Scientist: The target is a leucine-rich repeat protein from Holdemanella: MEICVYYEKINEDSIRIKRVYASTPTIEIPEFIDGYIVREIGNYCFSKKEVDLSNSVLSHEIPSSYYECSGIDVECVKLSKTVTKLGDYAFYNCRKLKEIFLPSSLICIGSDVFMNCLRLNHIYYDCSIFCVTILKQILTQITWDIEVDFIDGSIFYPEYNGGYDEVGRPISLP
The starting design is a 66-residue minibinder: GKKNGRPSVYDKLSQSQRLEILEFLQNRLKSLRKQIKKSGDKDDVKYLKHLARVTKFQIKQVKEYI

Predicted structure:
């Protein structure tokens, strides 16, 4: 599925995506945009929070049928094999995000990237060789019943039965 | 444990890796408890206590494989 993005250069060959526009709530991040390797998903990239785009490049003119892929307009995201970092709060308040596909190239997950993702119940992780560092970071992001599905068929599931408030935050348990 | 016949990720880890995760989670729990004591905001404390409870469940889970 084609997307249009605001991005900024990290170095000569690679970019950080700052905002995504598409015509569907299912987003596939490509490996290359404008000939640059997509390495990072920026802070708040899929959040409705404002992002400073003053130093950003728009990949192409945004088609009239596209909308900003943020908040309730995002249901599924698949990150390409080139992505190494998720920025802080990248999916903050994406209340309809159900699934995310994380690549084996991932080496850093920022703070609270899935905060208030009320419907997120599956994280698919494409890592056949276990990176304990990333697993630790994933564990800090799991604040309710989220199944982590590994490419080898194994899972992590927290097995707790906490309640949730109307905005999807966990309710304190006894 | 297993869910729907699928093996736990912990089954795939070495004992050394399981112990590394346990130590990380125990340290995280200590850090969360410190943050709870320092916080003056009731909403922050409520959220931090929830994170601590989740972390306690995660500790219990990895211990099943040690």
């Amino acid at each position: 599925m084609e997307i249009c993005v605001y991005y900024e250069k990290i170095n000569e060959d690679s970019i950080r995506i700052k905002r995504v526009y598409a015509s569907t709530p299912t987003i596939e991040i490509p490996e290359f945009i404008d000939g640059y390797i997509v390495r990072e998903i920026g802070n708040y990239c899929f959040s409705k929070k404002e992002v400073d785009l003053s130093n950003s490049v728009l990949s192409h003119e945004i088609p009239s049928s596209y909308y900003e892929c943020s908040g309730i307009d995002v249901e599924c995201v698949k990150l390409s094999k080139t992505v190494t970092k998720l920025g802080d709060y990248a999916f903050y308040n994406c209340r309809k995000l159900k699934e995310i596909f994380l690549p084996s190239s991932l080496i850093c997950i920022g703070s609270d990237v899935f905060m208030n993702c009320l419907r997120l119940n599956h994280i698919y992780y494409d890592c056949s060789i276990f990176c304990v560092t990333i697993l630790k970071q994933i564990l800090t992001q799991i604040t309710w019943d989220i199944e982590v599905d590994f490419i080898d068929g194994s899972i992590f599931y927290p097995e707790y039965n906490g309640g949730y408030d109307e905005v999807g935050r966990p309710i304190s348990l006894p | 444990g297993k869910k729907n016949g699928r093996p736990s990720v912990y089954d795939k880890l070495s004992q050394s890796q399981r112990l590394e995760i346990l130590e990380f989670l125990q340290n995280r729990l200590k850090s969360l408890r410190k943050q709870i004591k320092k916080s003056g905001d009731k909403d922050d404390v409520k959220y931090l206590k929830h994170l601590a409870r989740v972390t306690k469940f995660q500790i219990k889970q990895v211990k099943e494989y040690i």
Where do they meet?

Colleague: The binder's N-terminal loop and two helices cover a target surface running roughly from Cys131 to Phe156. Here, residues numbered above 100 are the target's and the rest are the binder's. All structures and effects come from prediction, with no binding measured. The baseline is the best design so far.

Scientist: Can a variant with Glu20 to His, Arg53 to Met and Phe57 to Tyr out-bind the start?

Colleague: No, it is predicted to fall short. His20 hydrogen-bonds to Lys136 where Glu20 had a salt bridge, a plausible cost. Met53 reaches Ser172, and Tyr57 keeps the contact with Tyr160.

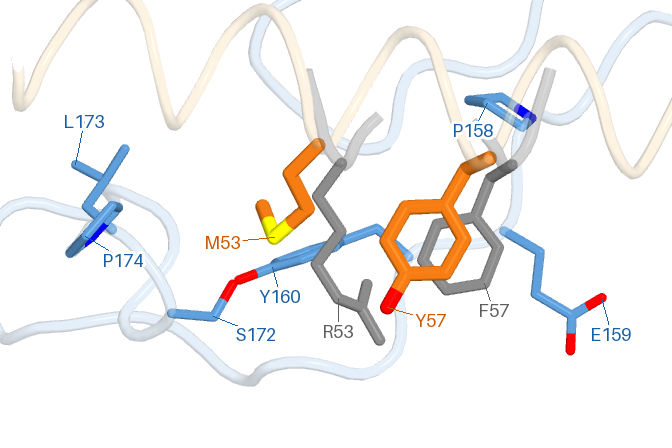
Phe57 to Tyr and Arg53 to Met near Tyr160 and Ser172, with old side chains gray, new ones orange and target residues blue. These views use one predicted model apiece and draw its polar contacts as dashes; the text goes by what most predictions agree on, which may be fewer bonds.

Scientist: Would Arg6 to Gln, Tyr10 to Asn and Glu20 to Ala be worth keeping?

Colleague: No, predicted binding declines sharply, with no reliable placement. The substitutions remove Arg6's salt bridges to Glu147 and Asp149, Glu20's to Lys136, and the ring resting on Phe156.

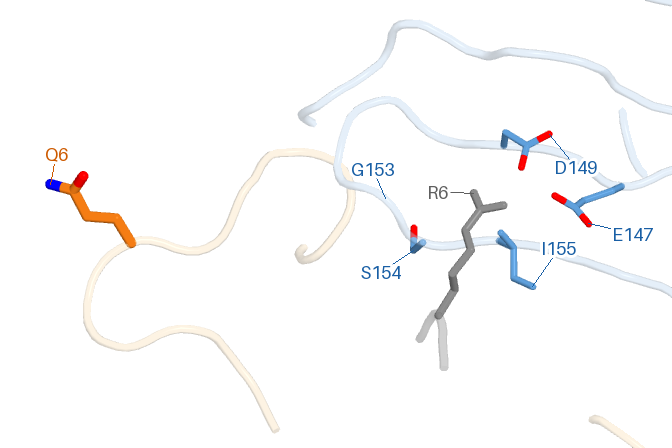
Arg6 to Gln near Glu147 and Asp149, overlaid on the earlier pose.

Scientist: Do Leu13 to Val, Phe24 to Ser and Leu51 to Tyr raise, lower or preserve binding?

Colleague: They lower predicted binding greatly, leaving the pose uncertain. The original hydrophobic side chains contact Phe130, Lys136 and Thr140, and Thr143, respectively, so several patches are disturbed together.

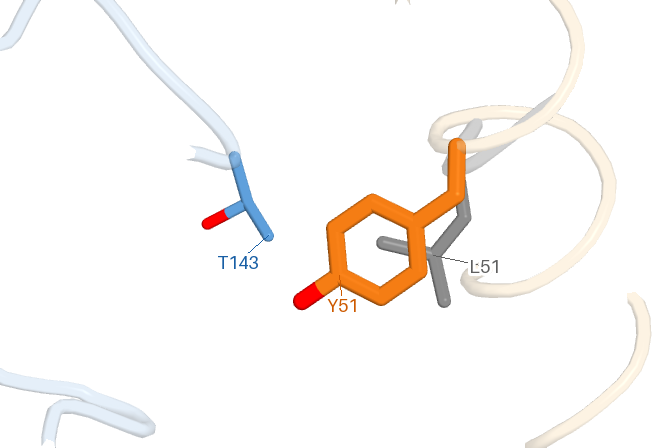
Leu51 to Tyr beside Thr143, overlaid on the earlier pose.

Scientist: Can Lys3 to Asn with Lys46 to Ile beat the baseline?

Colleague: No, the prediction is about a tie. Asn3 keeps Ile155 but loses Tyr157, and Ile46 only grazes Leu173. Both positions seem peripheral.

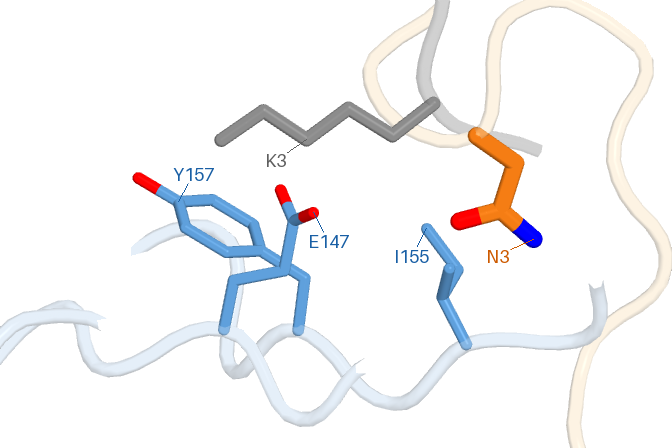
Lys3 to Asn near Ile155 and Tyr157.

Scientist: Is Arg6 to Ser with Phe24 to Ser worth adopting?

Colleague: No, modelled binding declines. Ser6 loses both salt bridges, and Ser24 touches Lys136 but no longer Thr140. A pose survives, so Ser24 alone probably doesn't explain the earlier collapse.

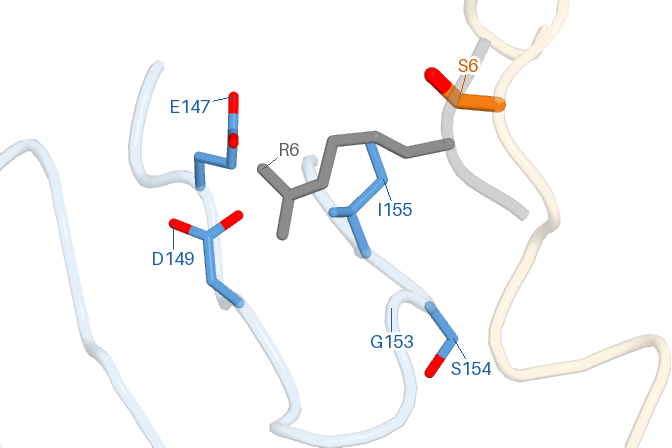
Arg6 to Ser near Glu147, Asp149 and Ile155.

Scientist: What do Glu20 to Phe and His50 to Thr do to binding?

Colleague: They lower it steeply in the prediction, and no dependable pose emerges. Phenylalanine cannot pair with Lys136's charge, and threonine may be too short for His50's hydrogen bond to the Thr143 backbone.

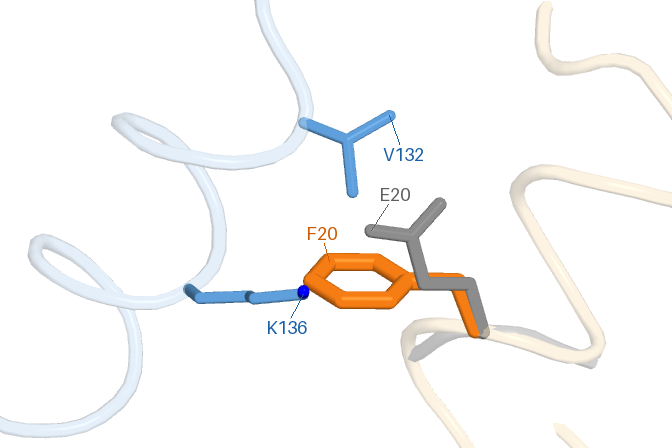
Glu20 to Phe near Val132 and Lys136, overlaid on the earlier pose.

Scientist: Can Arg6 to Lys with Arg28 to His outdo the baseline?

Colleague: No, it is expected to bind less well. Lys6 keeps the salt bridges but loses the hydrogen bond to Gly153's backbone, while His28 still meets Thr140. Charge alone may not replace arginine's branched hydrogen-bonding group.

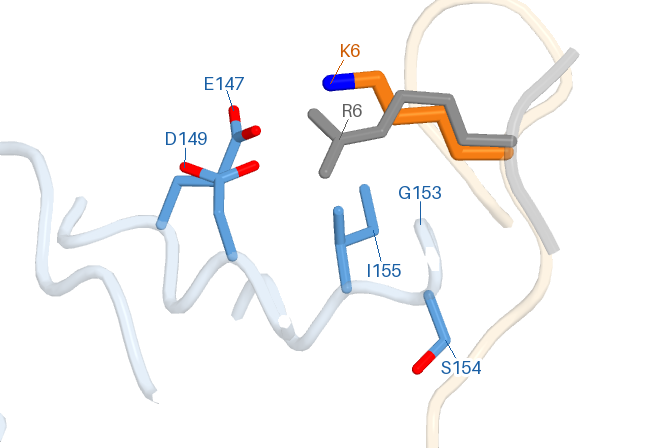
Arg6 to Lys near Glu147, Asp149 and Gly153.

Scientist: Would you keep Gly1 to Met, Asp11 to Glu and Arg33 to Lys?

Colleague: Yes, predicted binding improves, making this the baseline. None of these positions steadily touches the target before or after. The pose shifts, with Arg6 leaving Gly153 and Val9 leaving Phe130, but the contacts don't explain the gain.

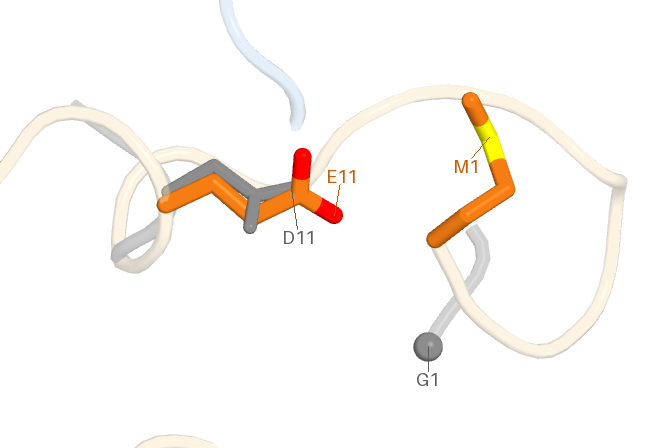
Gly1 to Met and Asp11 to Glu, with the old binder overlaid on the new pose and no target residue close enough to draw.

Scientist: Do Glu20 to Asp, Leu51 to Phe and Phe57 to His raise or lower binding?

Colleague: They raise predicted binding, and all three carry forward. The shorter Asp20 keeps the Lys136 salt bridge, Phe51 reaches Thr143 where leucine had lost contact, and His57 only brushes Glu147, which Phe57 lay against. Gln61 also gains a hydrogen bond to Val148's backbone. No single substitution can take the credit.

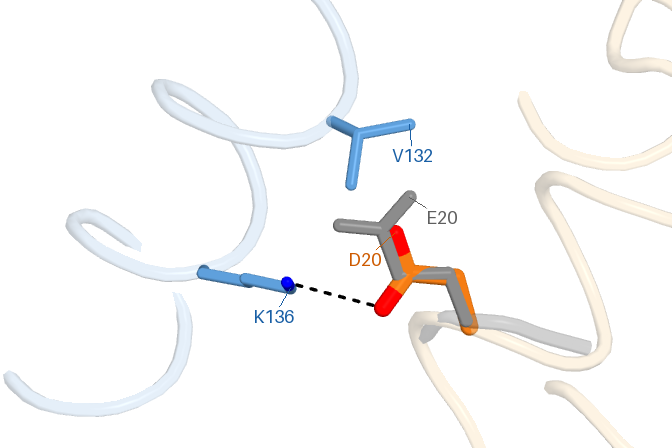
Glu20 to Asp near Val132 and Lys136.

Scientist: Can a variant with Met1 to Phe, Phe24 to Met and Leu25 to Phe bind better?

Colleague: No, it falls far short in the prediction. Phe1 finds Glu159, and positions 24 and 25 keep their partners, including Leu139 for the latter. But the pose shifts, breaking the baseline's hydrogen bonds from Pro7 and Ser8 to the Asp152 and Phe150 backbone. Losing that attachment to the target's strand may be the cost.

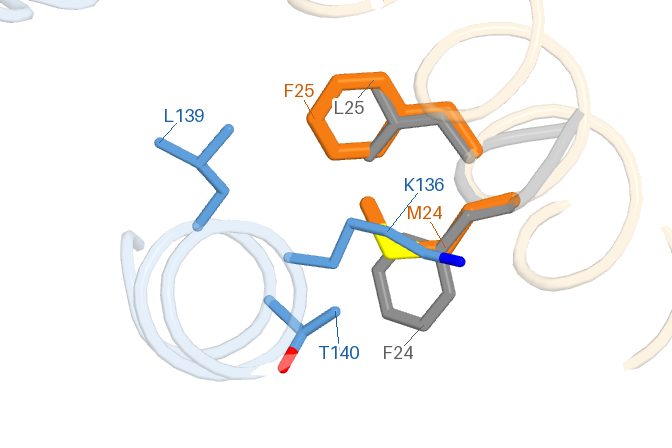
Phe24 to Met and Leu25 to Phe near Lys136, Leu139 and Thr140, with the old binder overlaid on the new pose.

Scientist: Are Gln17 to Met, Gln58 to Glu and Gln61 to His worth adopting?

Colleague: No, computed binding drops heavily, without a trustworthy pose. Gln17 rests on Val132, while Gln58 and Gln61 hydrogen-bond to the backbones of Leu139 and Val148. Glutamate lacks glutamine's hydrogen-bond donor, which may matter here.

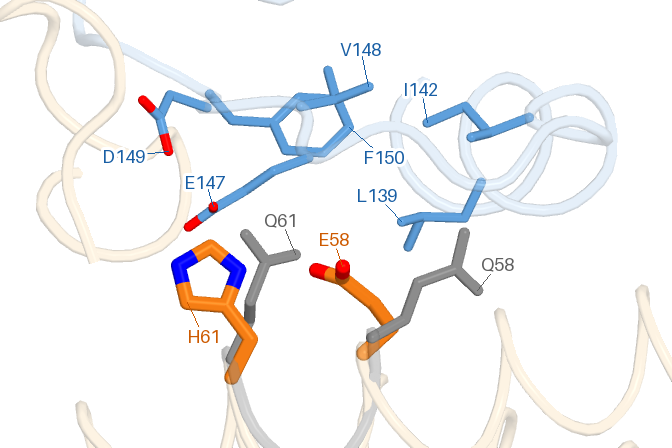
Gln58 to Glu and Gln61 to His near Leu139 and Val148, overlaid on the earlier pose.

Scientist: How do Lys12 to Tyr, Asp20 to Arg and Arg53 to Trp affect binding?

Colleague: They lower predicted binding drastically, and placement becomes unreliable. The original residues form salt bridges with Asp152, Lys136 and Asp145, respectively. The replacements cannot, and Arg20 would face a like charge.

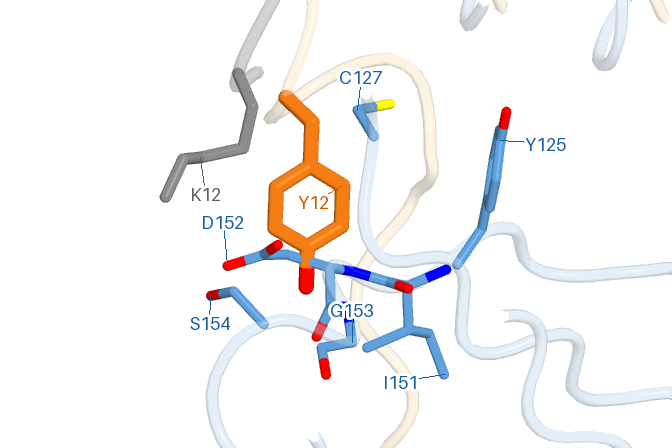
Lys12 to Tyr near Asp152, overlaid on the earlier pose.

Scientist: Can Met1 to Gly, Arg18 to Lys and Phe51 to Leu surpass the baseline?

Colleague: No, they are predicted to trail it. Gly1's backbone bonds to Glu159, position 18 stays clear of the target, and Leu51 loses Thr143. The pose shifts, and Pro7 and Ser8 again let go of the strand.

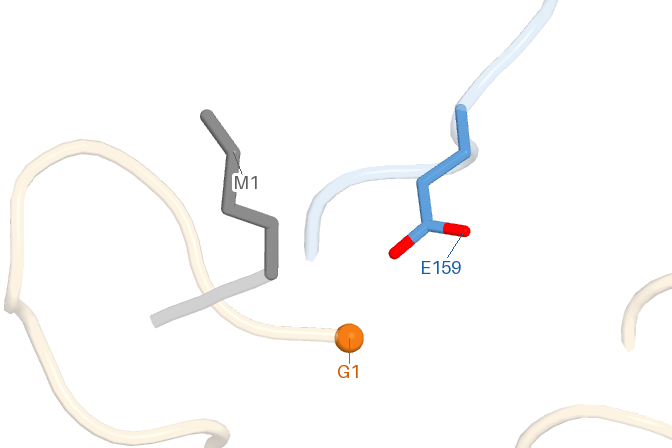
Met1 to Gly near Glu159, with the old binder overlaid on the new pose.

Scientist: Would Asp20 to Glu, Phe51 to Leu and His57 to Leu be worth keeping?

Colleague: No, expected binding declines. Glu20 still pairs with Lys136 and Leu51 still meets Thr143, while Leu57 grazes Pro158 and Glu159 instead of Glu147. The likelier cost is another shift that breaks the same loop hydrogen bonds.

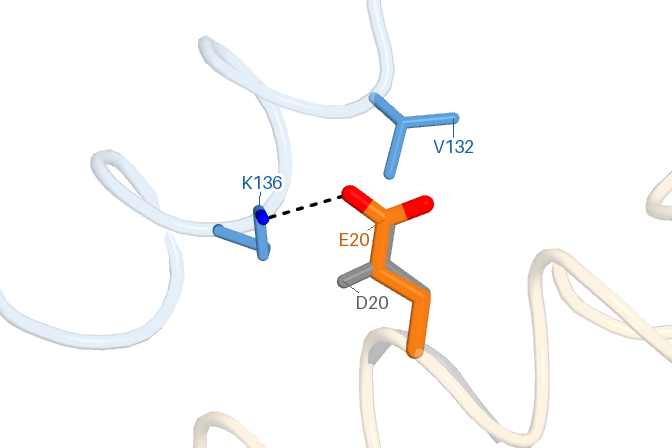
Asp20 to Glu near Val132 and Lys136, with the old binder overlaid on the new pose.

Scientist: Do Val9 to Ile, Ile21 to Ser and Phe24 to Ser raise, lower or preserve binding?

Colleague: They lower modelled binding severely, leaving no convincing pose. Val9 nestles among Leu135, Phe150 and Ile151, and Ile21 also covers Leu135. The serines remove hydrophobic surface, while isoleucine might crowd Val9's spot.

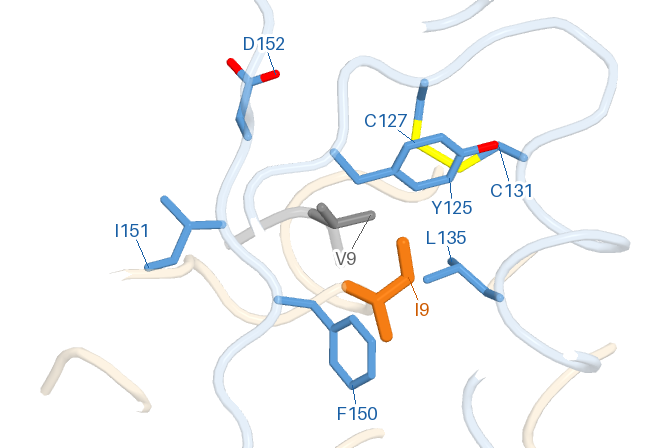
Val9 to Ile near Leu135, Phe150 and Ile151, overlaid on the earlier pose.

Scientist: Can Lys12 to Arg, Leu13 to Tyr and Asp20 to Ala out-bind the baseline?

Colleague: No, predicted binding is far weaker and the pose unresolved. Arg12 could in principle still pair with Asp152, but Tyr13 adds bulk where leucine meets Cys131, and Ala20 gives up the Lys136 salt bridge.

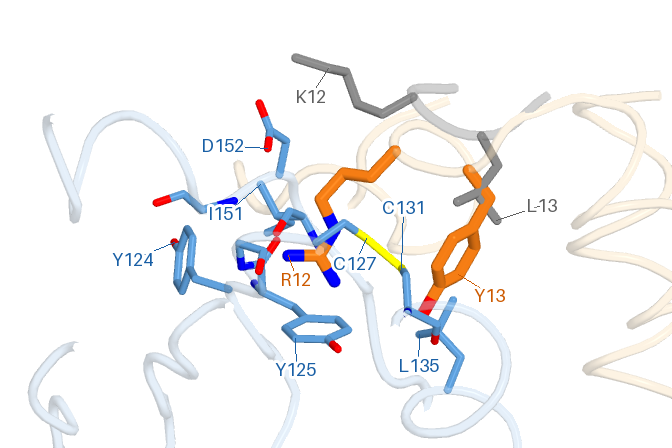
Leu13 to Tyr and Lys12 to Arg near Cys131 and Asp152, overlaid on the earlier pose.

Scientist: Is Tyr47 to Arg with Phe51 to Leu worth adopting?

Colleague: Yes, binding is predicted to improve, and this becomes the baseline. Neither residue at 47 makes steady contact, Leu51 meets Thr143 as Phe51 did, and His50 loses Trp144. These contacts don't account for the gain. Leu51 also appears in the two weaker variants that reverted it, so its setting seems to matter.

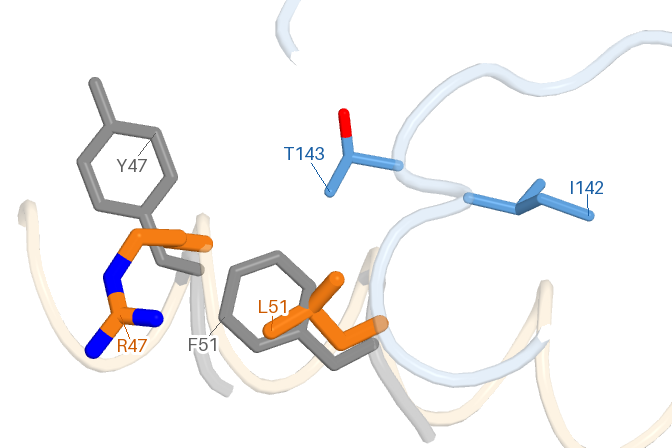
Phe51 to Leu and Tyr47 to Arg, with Ile142 and Thr143.

Scientist: What do Val9 to Tyr and Gln58 to Trp do to binding?

Colleague: They lower it greatly in the prediction. Both rings touch more of the target, but Trp58 loses the hydrogen bond to Leu139. The pose shifts, and Tyr9's backbone pairs with Ile155, as Val9's did at the start, instead of Phe150. Extra bulk seems to displace the loop.

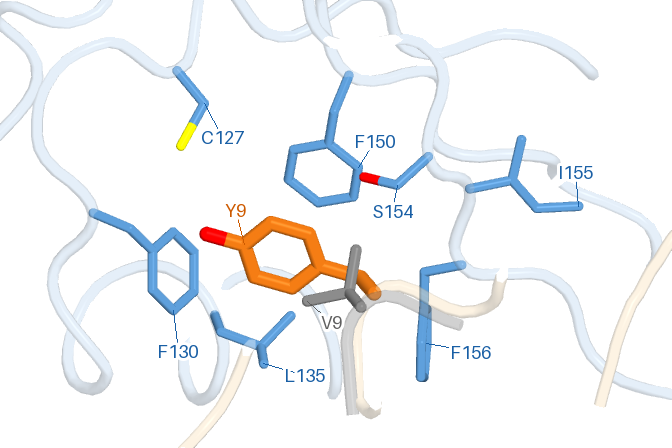
Val9 to Tyr near Phe130, Phe150 and Ile155, with the old binder overlaid on the new pose.

Scientist: Which design comes out best?

Colleague: The one carrying Gly1 to Met, Asp11 to Glu, Glu20 to Asp, Arg33 to Lys, Tyr47 to Arg and Phe57 to His. It is predicted to bind far better than the start, with a confident interface: MKKNGRPSVYEKLSQSQRLDILEFLQNRLKSLKKQIKKSGDKDDVKRLKHLARVTKHQIKQVKEYI

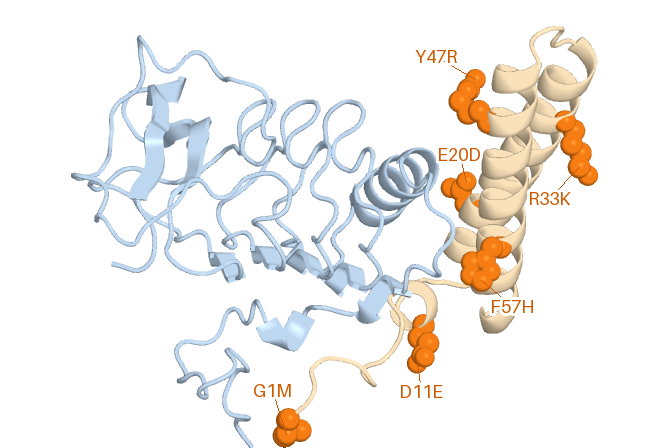
The final complex, with the target pale blue, the binder pale orange and side chains that differ from the start as orange spheres.

Scientist: What does this target want from a binder?

Colleague: The predictions favor a loop whose residues 7 to 9 hydrogen-bond to the target backbone at Phe150 and Asp152, with a compact valine at 9 and arginine at 6. They favor hydrophobic side chains at 13, 21, 24 and 25 along the surface from Cys131 to Thr140. Charges should be complementary: an acid at 20 for Lys136, and bases at 12 and 53 for Asp152 and Asp145. His50, Gln58 and Gln61 supply hydrogen bonds to the target's backbone.

Because the substitutions come in groups, these preferences are inferences. They argue against removing the acid at 20, stripping hydrophobic cover from the first helix, or putting large rings at 9 and 58 together.